# Designing a minibinder against a Halorubellus MTH865 family protein

A methionine sits on a helix of the MTH865 family protein from Halorubellus, in a nonpolar patch bordered by acidic side chains. This patch is the target of an 82-residue helical minibinder.

Target sequence: MPEDATKWSSVERDREAAERAVRQRLAVVLADVAFPVEDQLAVAAAVDAPHSQRVTVGDRRFTAMELAVRLEPYQDFPYESLDALVDDVVAGLREEELL

Starting binder: NVALLGGAEGPRARRREARNNLPYEAQIERLERLLSQFLSMLEKYYKKAGGEEREEIIELARVIISAYRRRISRLERLEAAA

This is the structural model for those sequences.
């Protein structure tokens, strides 16, 4: 019983750490995005080399462009702030069971 | 695609549903525009790239085309059924 609770807590802490890492990385990758941002193309245009810039999500790596394409169904443009955009990225990663 | 309608009652599903109230033609045009513009962006990087980077860009383009074609085909089927 104590081991099960400790194991569950460790899994949740790992997910929280992975989420913090994604948020920190996205703040760098999306640093030049101007807000409000109207669509995914405006986001991608502000990212330098989106085909080769990578975001690590847990133990997996994606290019910024792969994430934009995969997460498009979970986004609700326009976004008024980086935090709003990143919140939906994280929510989409959780829906995809990547986080 | 019926499987993609999971979670229809959540706030995110309601925002997606509001966007999906646009005419099917408008939704398809939006996805076609995004696809075309992403491919144009990749083409610019492809022209500057050499060797292995070119192969990576080609594979990424295949992934992008496949993803958007699936979404467009779904909308076309829904339009035909309406």
């Amino acid at each position: 019983m104590p081991e099960d609770a400790t194991k569950w807590s460790s899994v949740e802490r790992d997910r929280e750490a992975a989420e913090r890492a994604v948020r920190q990385r996205l703040a760098v990758v999306l640093a030049d995005v101007a807000f409000p941002v109207e669509d995914q193309l405006a986001v991608a245009a502000a990212v330098d080399a989106p085909h080769s810039q990578r975001v690590t999500v847990g133990d997996r790596r994606f290019t910024a462009m792969e994430l934009a394409v995969r997460l498009e169904p979970y986004q609700d443009f326009p976004y008024e702030s980086l935090d709003a955009l990143v919140d939906d990225v994280v929510a989409g990663l959780r829906e995809e069971e990547l986080l | 695609n019926v499987a993609l309608l999971g979670g229809a009652e959540g706030p995110r599903a309601r925002r997606r549903e509001a966007r999906n109230n646009l005419p099917y033609e408008a939704q398809i045009e939006r996805l076609e525009r995004l696809l075309s513009q992403f491919l144009s962006m990749l083409e610019k990087y492809y022209k500057k790239a050499g060797g292995e980077e070119r192969e990576e860009i080609i594979e990424l383009a295949r992934v992008i085309i496949s993803a958007y074609r699936r979404r467009i085909s779904r909308l076309e089927r829904l339009e035909a059924a309406a």

Binder helices 3 and 4 cover the target's M65 and neighboring V69, while arginines on helix 2 reach the target's D76 and D88. All structures here are modelled, and the effect of each change is computed rather than measured. Each mutant is compared with the parent sequence, the best design up to that point.

## L31Y and R71V

What happens with tyrosine at position 31 in binder helix 3 and valine at 71 in helix 4?

Prediction: Computed binding drops sharply. L31 only grazes target E72, whereas R71 forms a salt bridge with it, hydrogen-bonds to the target's V69 backbone and rests against target P73. Valine offers neither charge nor reach, but the mutant cannot be placed reliably, and either change could be responsible.

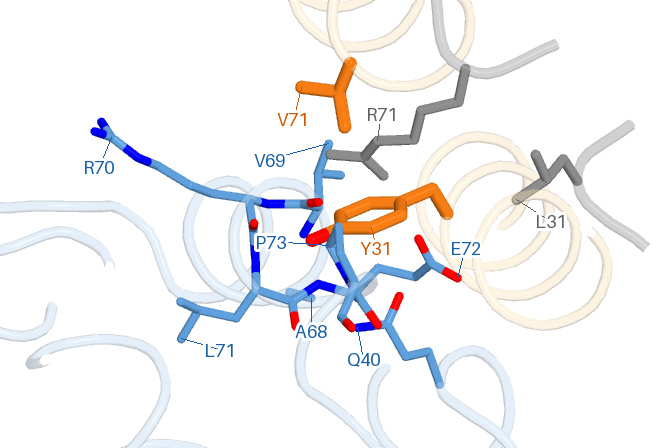
L31Y and R71V overlaid on the parent's pose near target V69, E72 and P73, with old side chains gray, new ones orange and target residues blue. Throughout, dashed lines are the polar contacts of just the one model drawn; some don't hold up in repeat predictions, and the text doesn't count them.

## R71Y

Can tyrosine stand in for the binder's R71?

Prediction: The mutant is predicted to bind far worse, and again its position on the target is uncertain. Tyrosine can pack and donate a hydrogen bond but has no positive charge, suggesting that the pairing with target E72 matters.

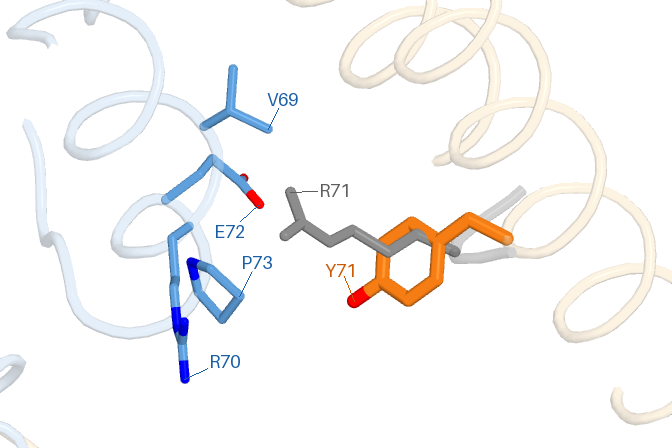
R71Y overlaid on the parent's pose, beside target V69, R70, E72 and P73.

## R33N

What does a short, neutral asparagine do at position 33 in helix 3?

Prediction: Computed binding holds about steady. R33 only brushes target D39, so probably little is lost when N33 makes no lasting contact. Binder L34 settles against target L41, without evident benefit.

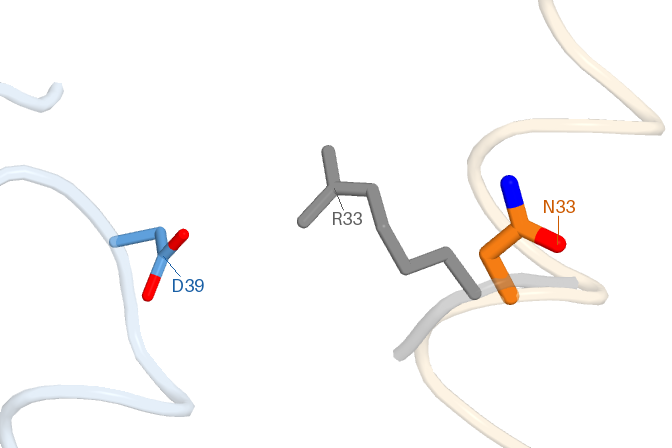
R33N beside target D39.

## F38W

How does a larger aromatic ring fare at position 38 in helix 3?

Prediction: Computed binding goes up. F38 lies against target Q40, A44 and M65; tryptophan keeps these and also reaches target L41, A68 and V69. Its double ring probably buries more of the nonpolar patch, outweighing the loss of binder Y45's hydrogen bond to the target's A49 backbone. F38W joins the parent sequence.

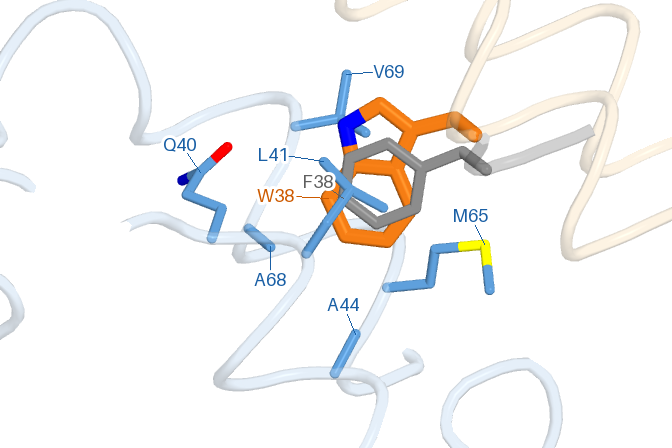
F38W among target Q40, L41, A44, M65, A68 and V69.

## V63W

What follows when V63 in helix 4 becomes tryptophan?

Prediction: This mutant is predicted to bind better. Valine has no consistent partner, while tryptophan reaches target E66 and V69. The ring plausibly widens the interface by covering the valine and the carbon stem of the glutamate. V63W is carried forward.

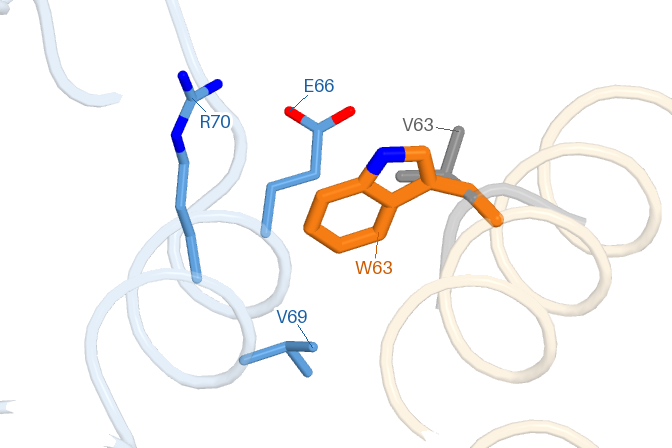
V63W beside target E66, V69 and R70.

## L34Q and A67H

How do glutamine at 34 in helix 3 and histidine at 67 in helix 4 act together?

Prediction: The pair raises computed binding. Q34 hydrogen-bonds to target E72, where leucine merely leans on it, and H67 presses against target V69, which alanine hardly reaches. Either could help. Binder R71 gives up its contacts with the target's V69 backbone and P73 but keeps its salt bridge. Both changes enter the parent sequence.

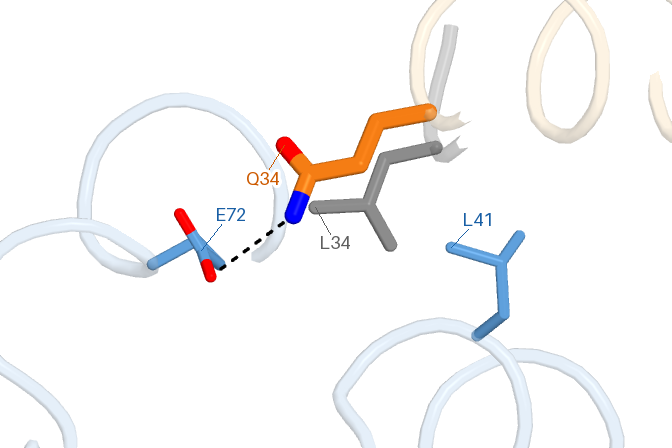
L34Q near target L41 and E72.

## Q34F

What if the binder's new Q34 becomes phenylalanine?

Prediction: Computed binding is essentially unchanged. The ring trades the hydrogen bond for packing against target Q40 and E72. Either the packing compensates or the bond contributes little. Q34 stays.

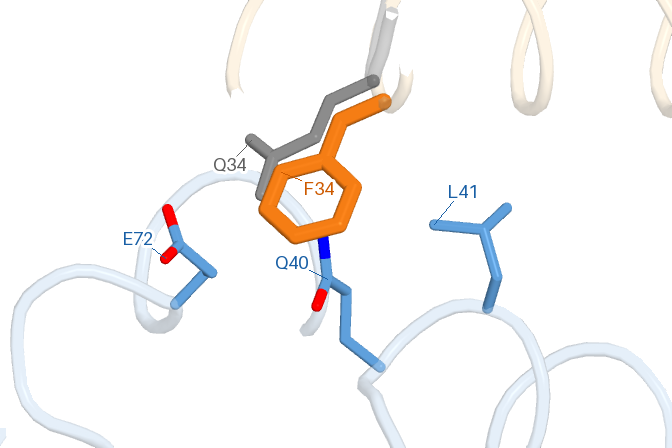
Q34F near target Q40, L41 and E72.

## Q34N and Y45R

What comes of a shorter amide at 34 and arginine at 45, both in helix 3?

Prediction: Computed binding falls steeply. N34 scarcely reaches target E72. Y45 spans target A49, P50 and H51, but arginine retains only P50, and binder M41 leaves target A45. New contacts from binder arginines to target D76 and P73 do not compensate. Since Q34F tolerates losing the hydrogen bond, Y45R is the likelier cause, though it is not isolated.

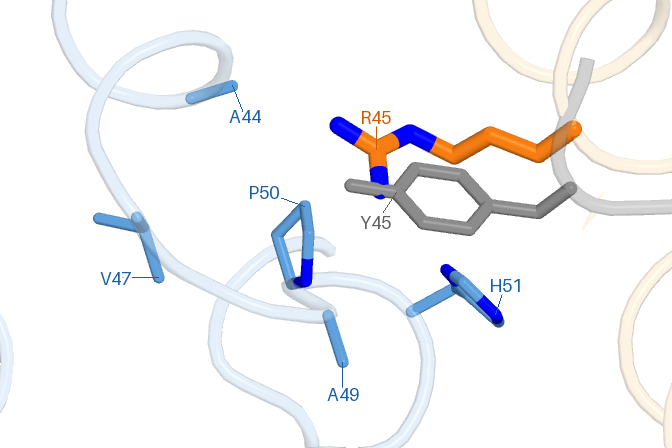
Y45R beside target A44, V47, A49, P50 and H51.

## R16Q

Does replacing R16 in helix 2 with glutamine matter?

Prediction: The mutant is predicted to bind about as well as the parent sequence. R16 lies against target D76, whereas Q16 just skims target P73. Binder R15 also loses its salt bridge to D76, so these contacts appear dispensable.

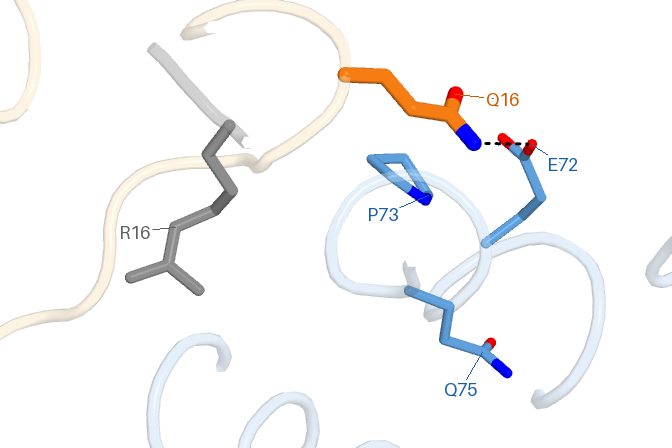
R16Q near target E72, P73 and Q75, with the parent overlaid on the mutant's pose.

## W38L and Y45V

How do aliphatic side chains compare with the rings at 38 and 45 in helix 3?

Prediction: Much worse binding is predicted. In place of tryptophan's broad footprint, L38 only grazes target V69. V45 keeps target H51 but loses A49 and P50, and binder M41 parts from target A45. The smaller side chains probably leave nonpolar surface uncovered, although their effects cannot be separated.

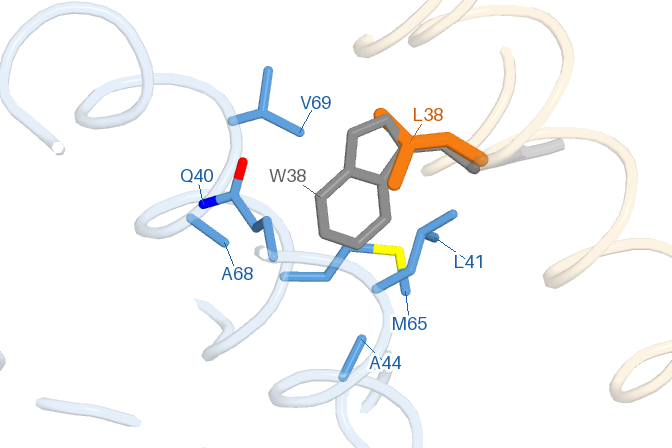
W38L among target Q40, L41, A44, M65, A68 and V69.

## L42F

What does phenylalanine do at position 42 in helix 3?

Prediction: Computed binding goes down by a wide margin. Both side chains touch target M65, but in the mutant, binder M41 loses target A45 and binder Y45 loses target A49. The rigid ring may be too bulky here, displacing its neighbors.

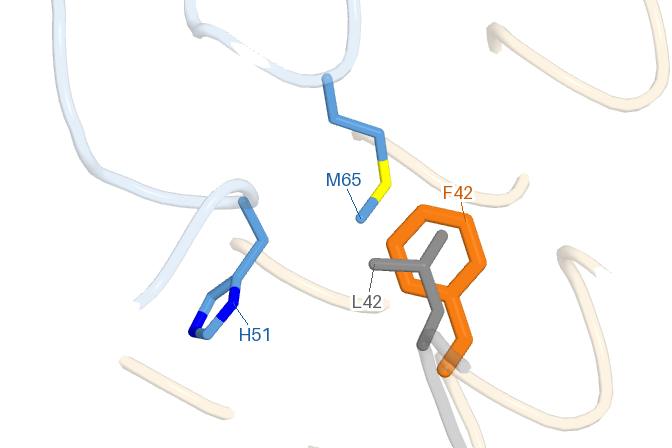
L42F beside target H51 and M65.

## R30I

What is the effect of isoleucine in place of R30 in helix 3?

Prediction: Computed binding hardly moves. R30's salt bridge to target E72 disappears with no replacement, as do links from binder R15 to target D76 and from binder R19 to the target's Q75 backbone. Binder Q34 and R71 may be partners enough for E72.

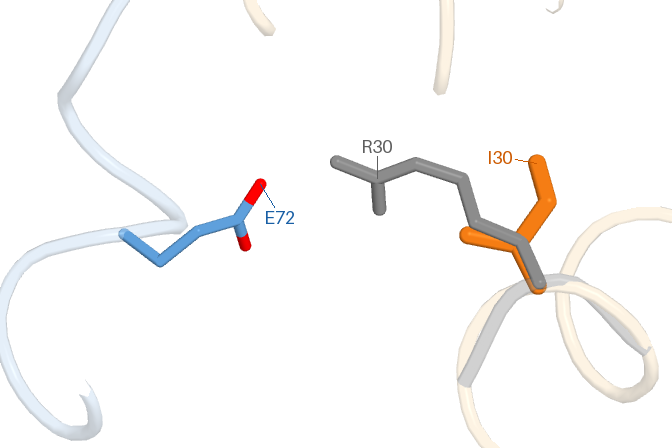
R30I beside target E72.

## L22M

Does methionine at position 22, in a binder loop, make a difference?

Prediction: Computed binding stays about level. Neither side chain keeps contact with the target, which probably explains the indifference.

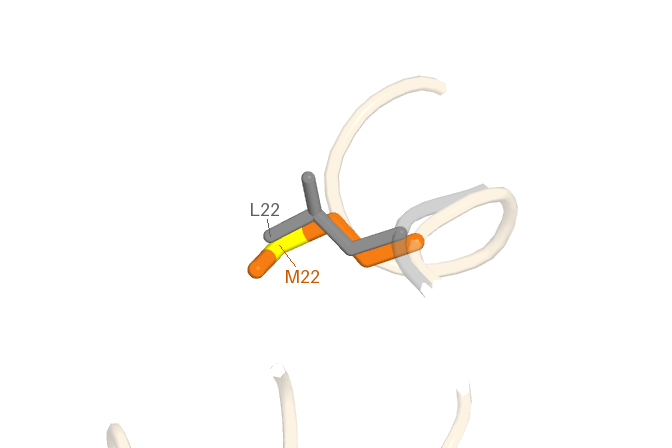
L22M, with no target residue close enough to show.

## R16Q and I64E

What happens when R16Q is combined with glutamate at 64 in helix 4?

Prediction: This mutant is predicted to bind far worse. I64 covers target M65 and V69; glutamate loses M65 and brings negative charge near target E72. Binder R30's salt bridge and binder Y45's contact with target A49 also go, while Q16 only brushes target D76. Because R16Q alone is neutral, I64E is the likely cause, through poorer packing and repulsion.

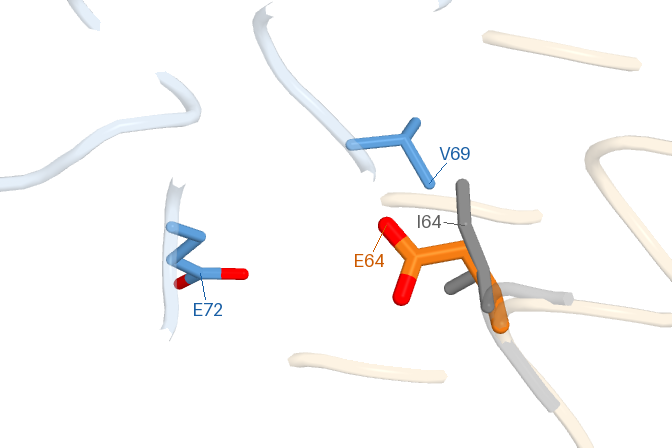
I64E near target V69 and E72, with the parent overlaid on the mutant's pose.

## R16K

How does lysine, also positive, compare with the binder's R16?

Prediction: Little changes in computed binding. Lysine lets go of target D76, and binder R15 loses its salt bridge there. As with R16Q, this edge seems forgiving.

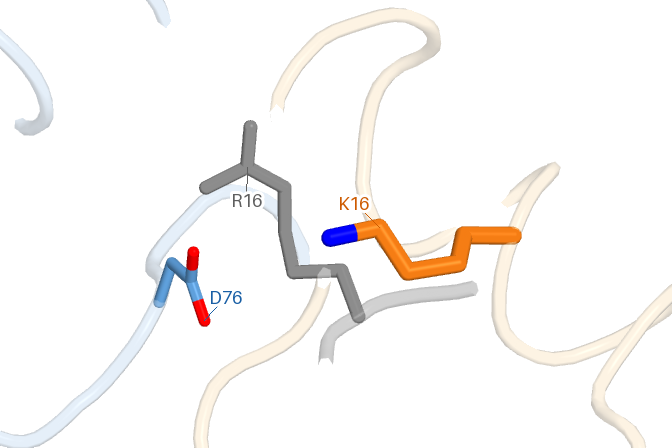
R16K near target D76, with the parent overlaid on the mutant's pose.

## R12I and Y45E

What results from isoleucine at 12 in helix 2 and glutamate at 45 in helix 3?

Prediction: Computed binding goes down. R12 pairs with target D88 and lies along target D76 and Y79, while isoleucine barely reaches D76. E45 keeps target H51 but not A49 or P50. Either loss could explain the decline.

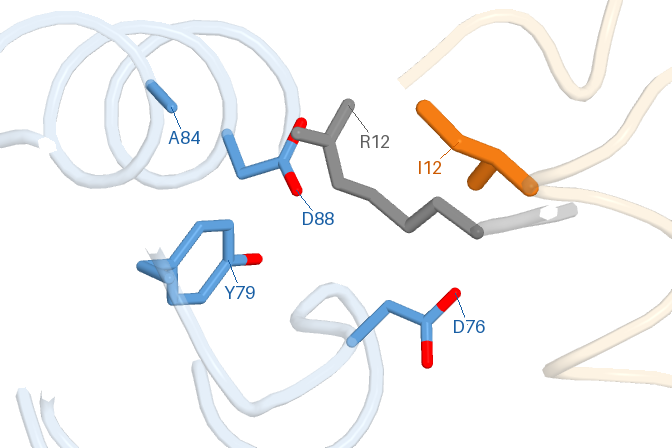
R12I near target D76, Y79, A84 and D88.

## F38W, V63W, L34Q and A67H together

The best design overall carries these changes. It has a confidently modelled interface and is predicted to bind far better than the starting binder.

Final sequence: NVALLGGAEGPRARRREARNNLPYEAQIERLERQLSQWLSMLEKYYKKAGGEEREEIIELARWIISHYRRRISRLERLEAAA

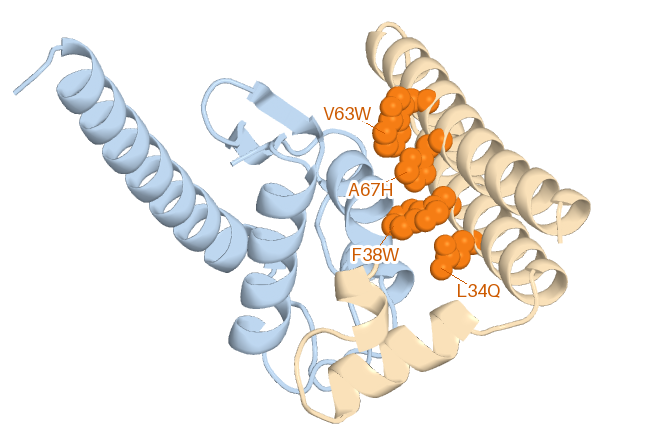
The final complex, with the target pale blue, the binder pale orange and the side chains changed by L34Q, F38W, V63W and A67H as orange spheres.

## What this target wants from a binder

The predictions favor broad, well-fitted nonpolar coverage of target M65 and V69. On the binder, that means tryptophans at 38 and 63, leucine at 42 and isoleucine at 64, with M41, L60 and Y68 packing alongside. Tyrosine at 45 seems to suit the target's A49–H51 loop, although it is never changed alone.

Around target E72, the predictions favor arginine at binder position 71 and accept glutamine or phenylalanine at 34; the benefit of H67 cannot be separated from that of Q34. Binder R12 may be worth keeping for target D88, while positions 16, 22, 30 and 33 tolerate the changes tried.

The predictions argue against removing the binder's charge at 71, adding bulk at 42, shrinking the rings at 38 and 45 together, or placing an acid at 64 beside this already acidic surface.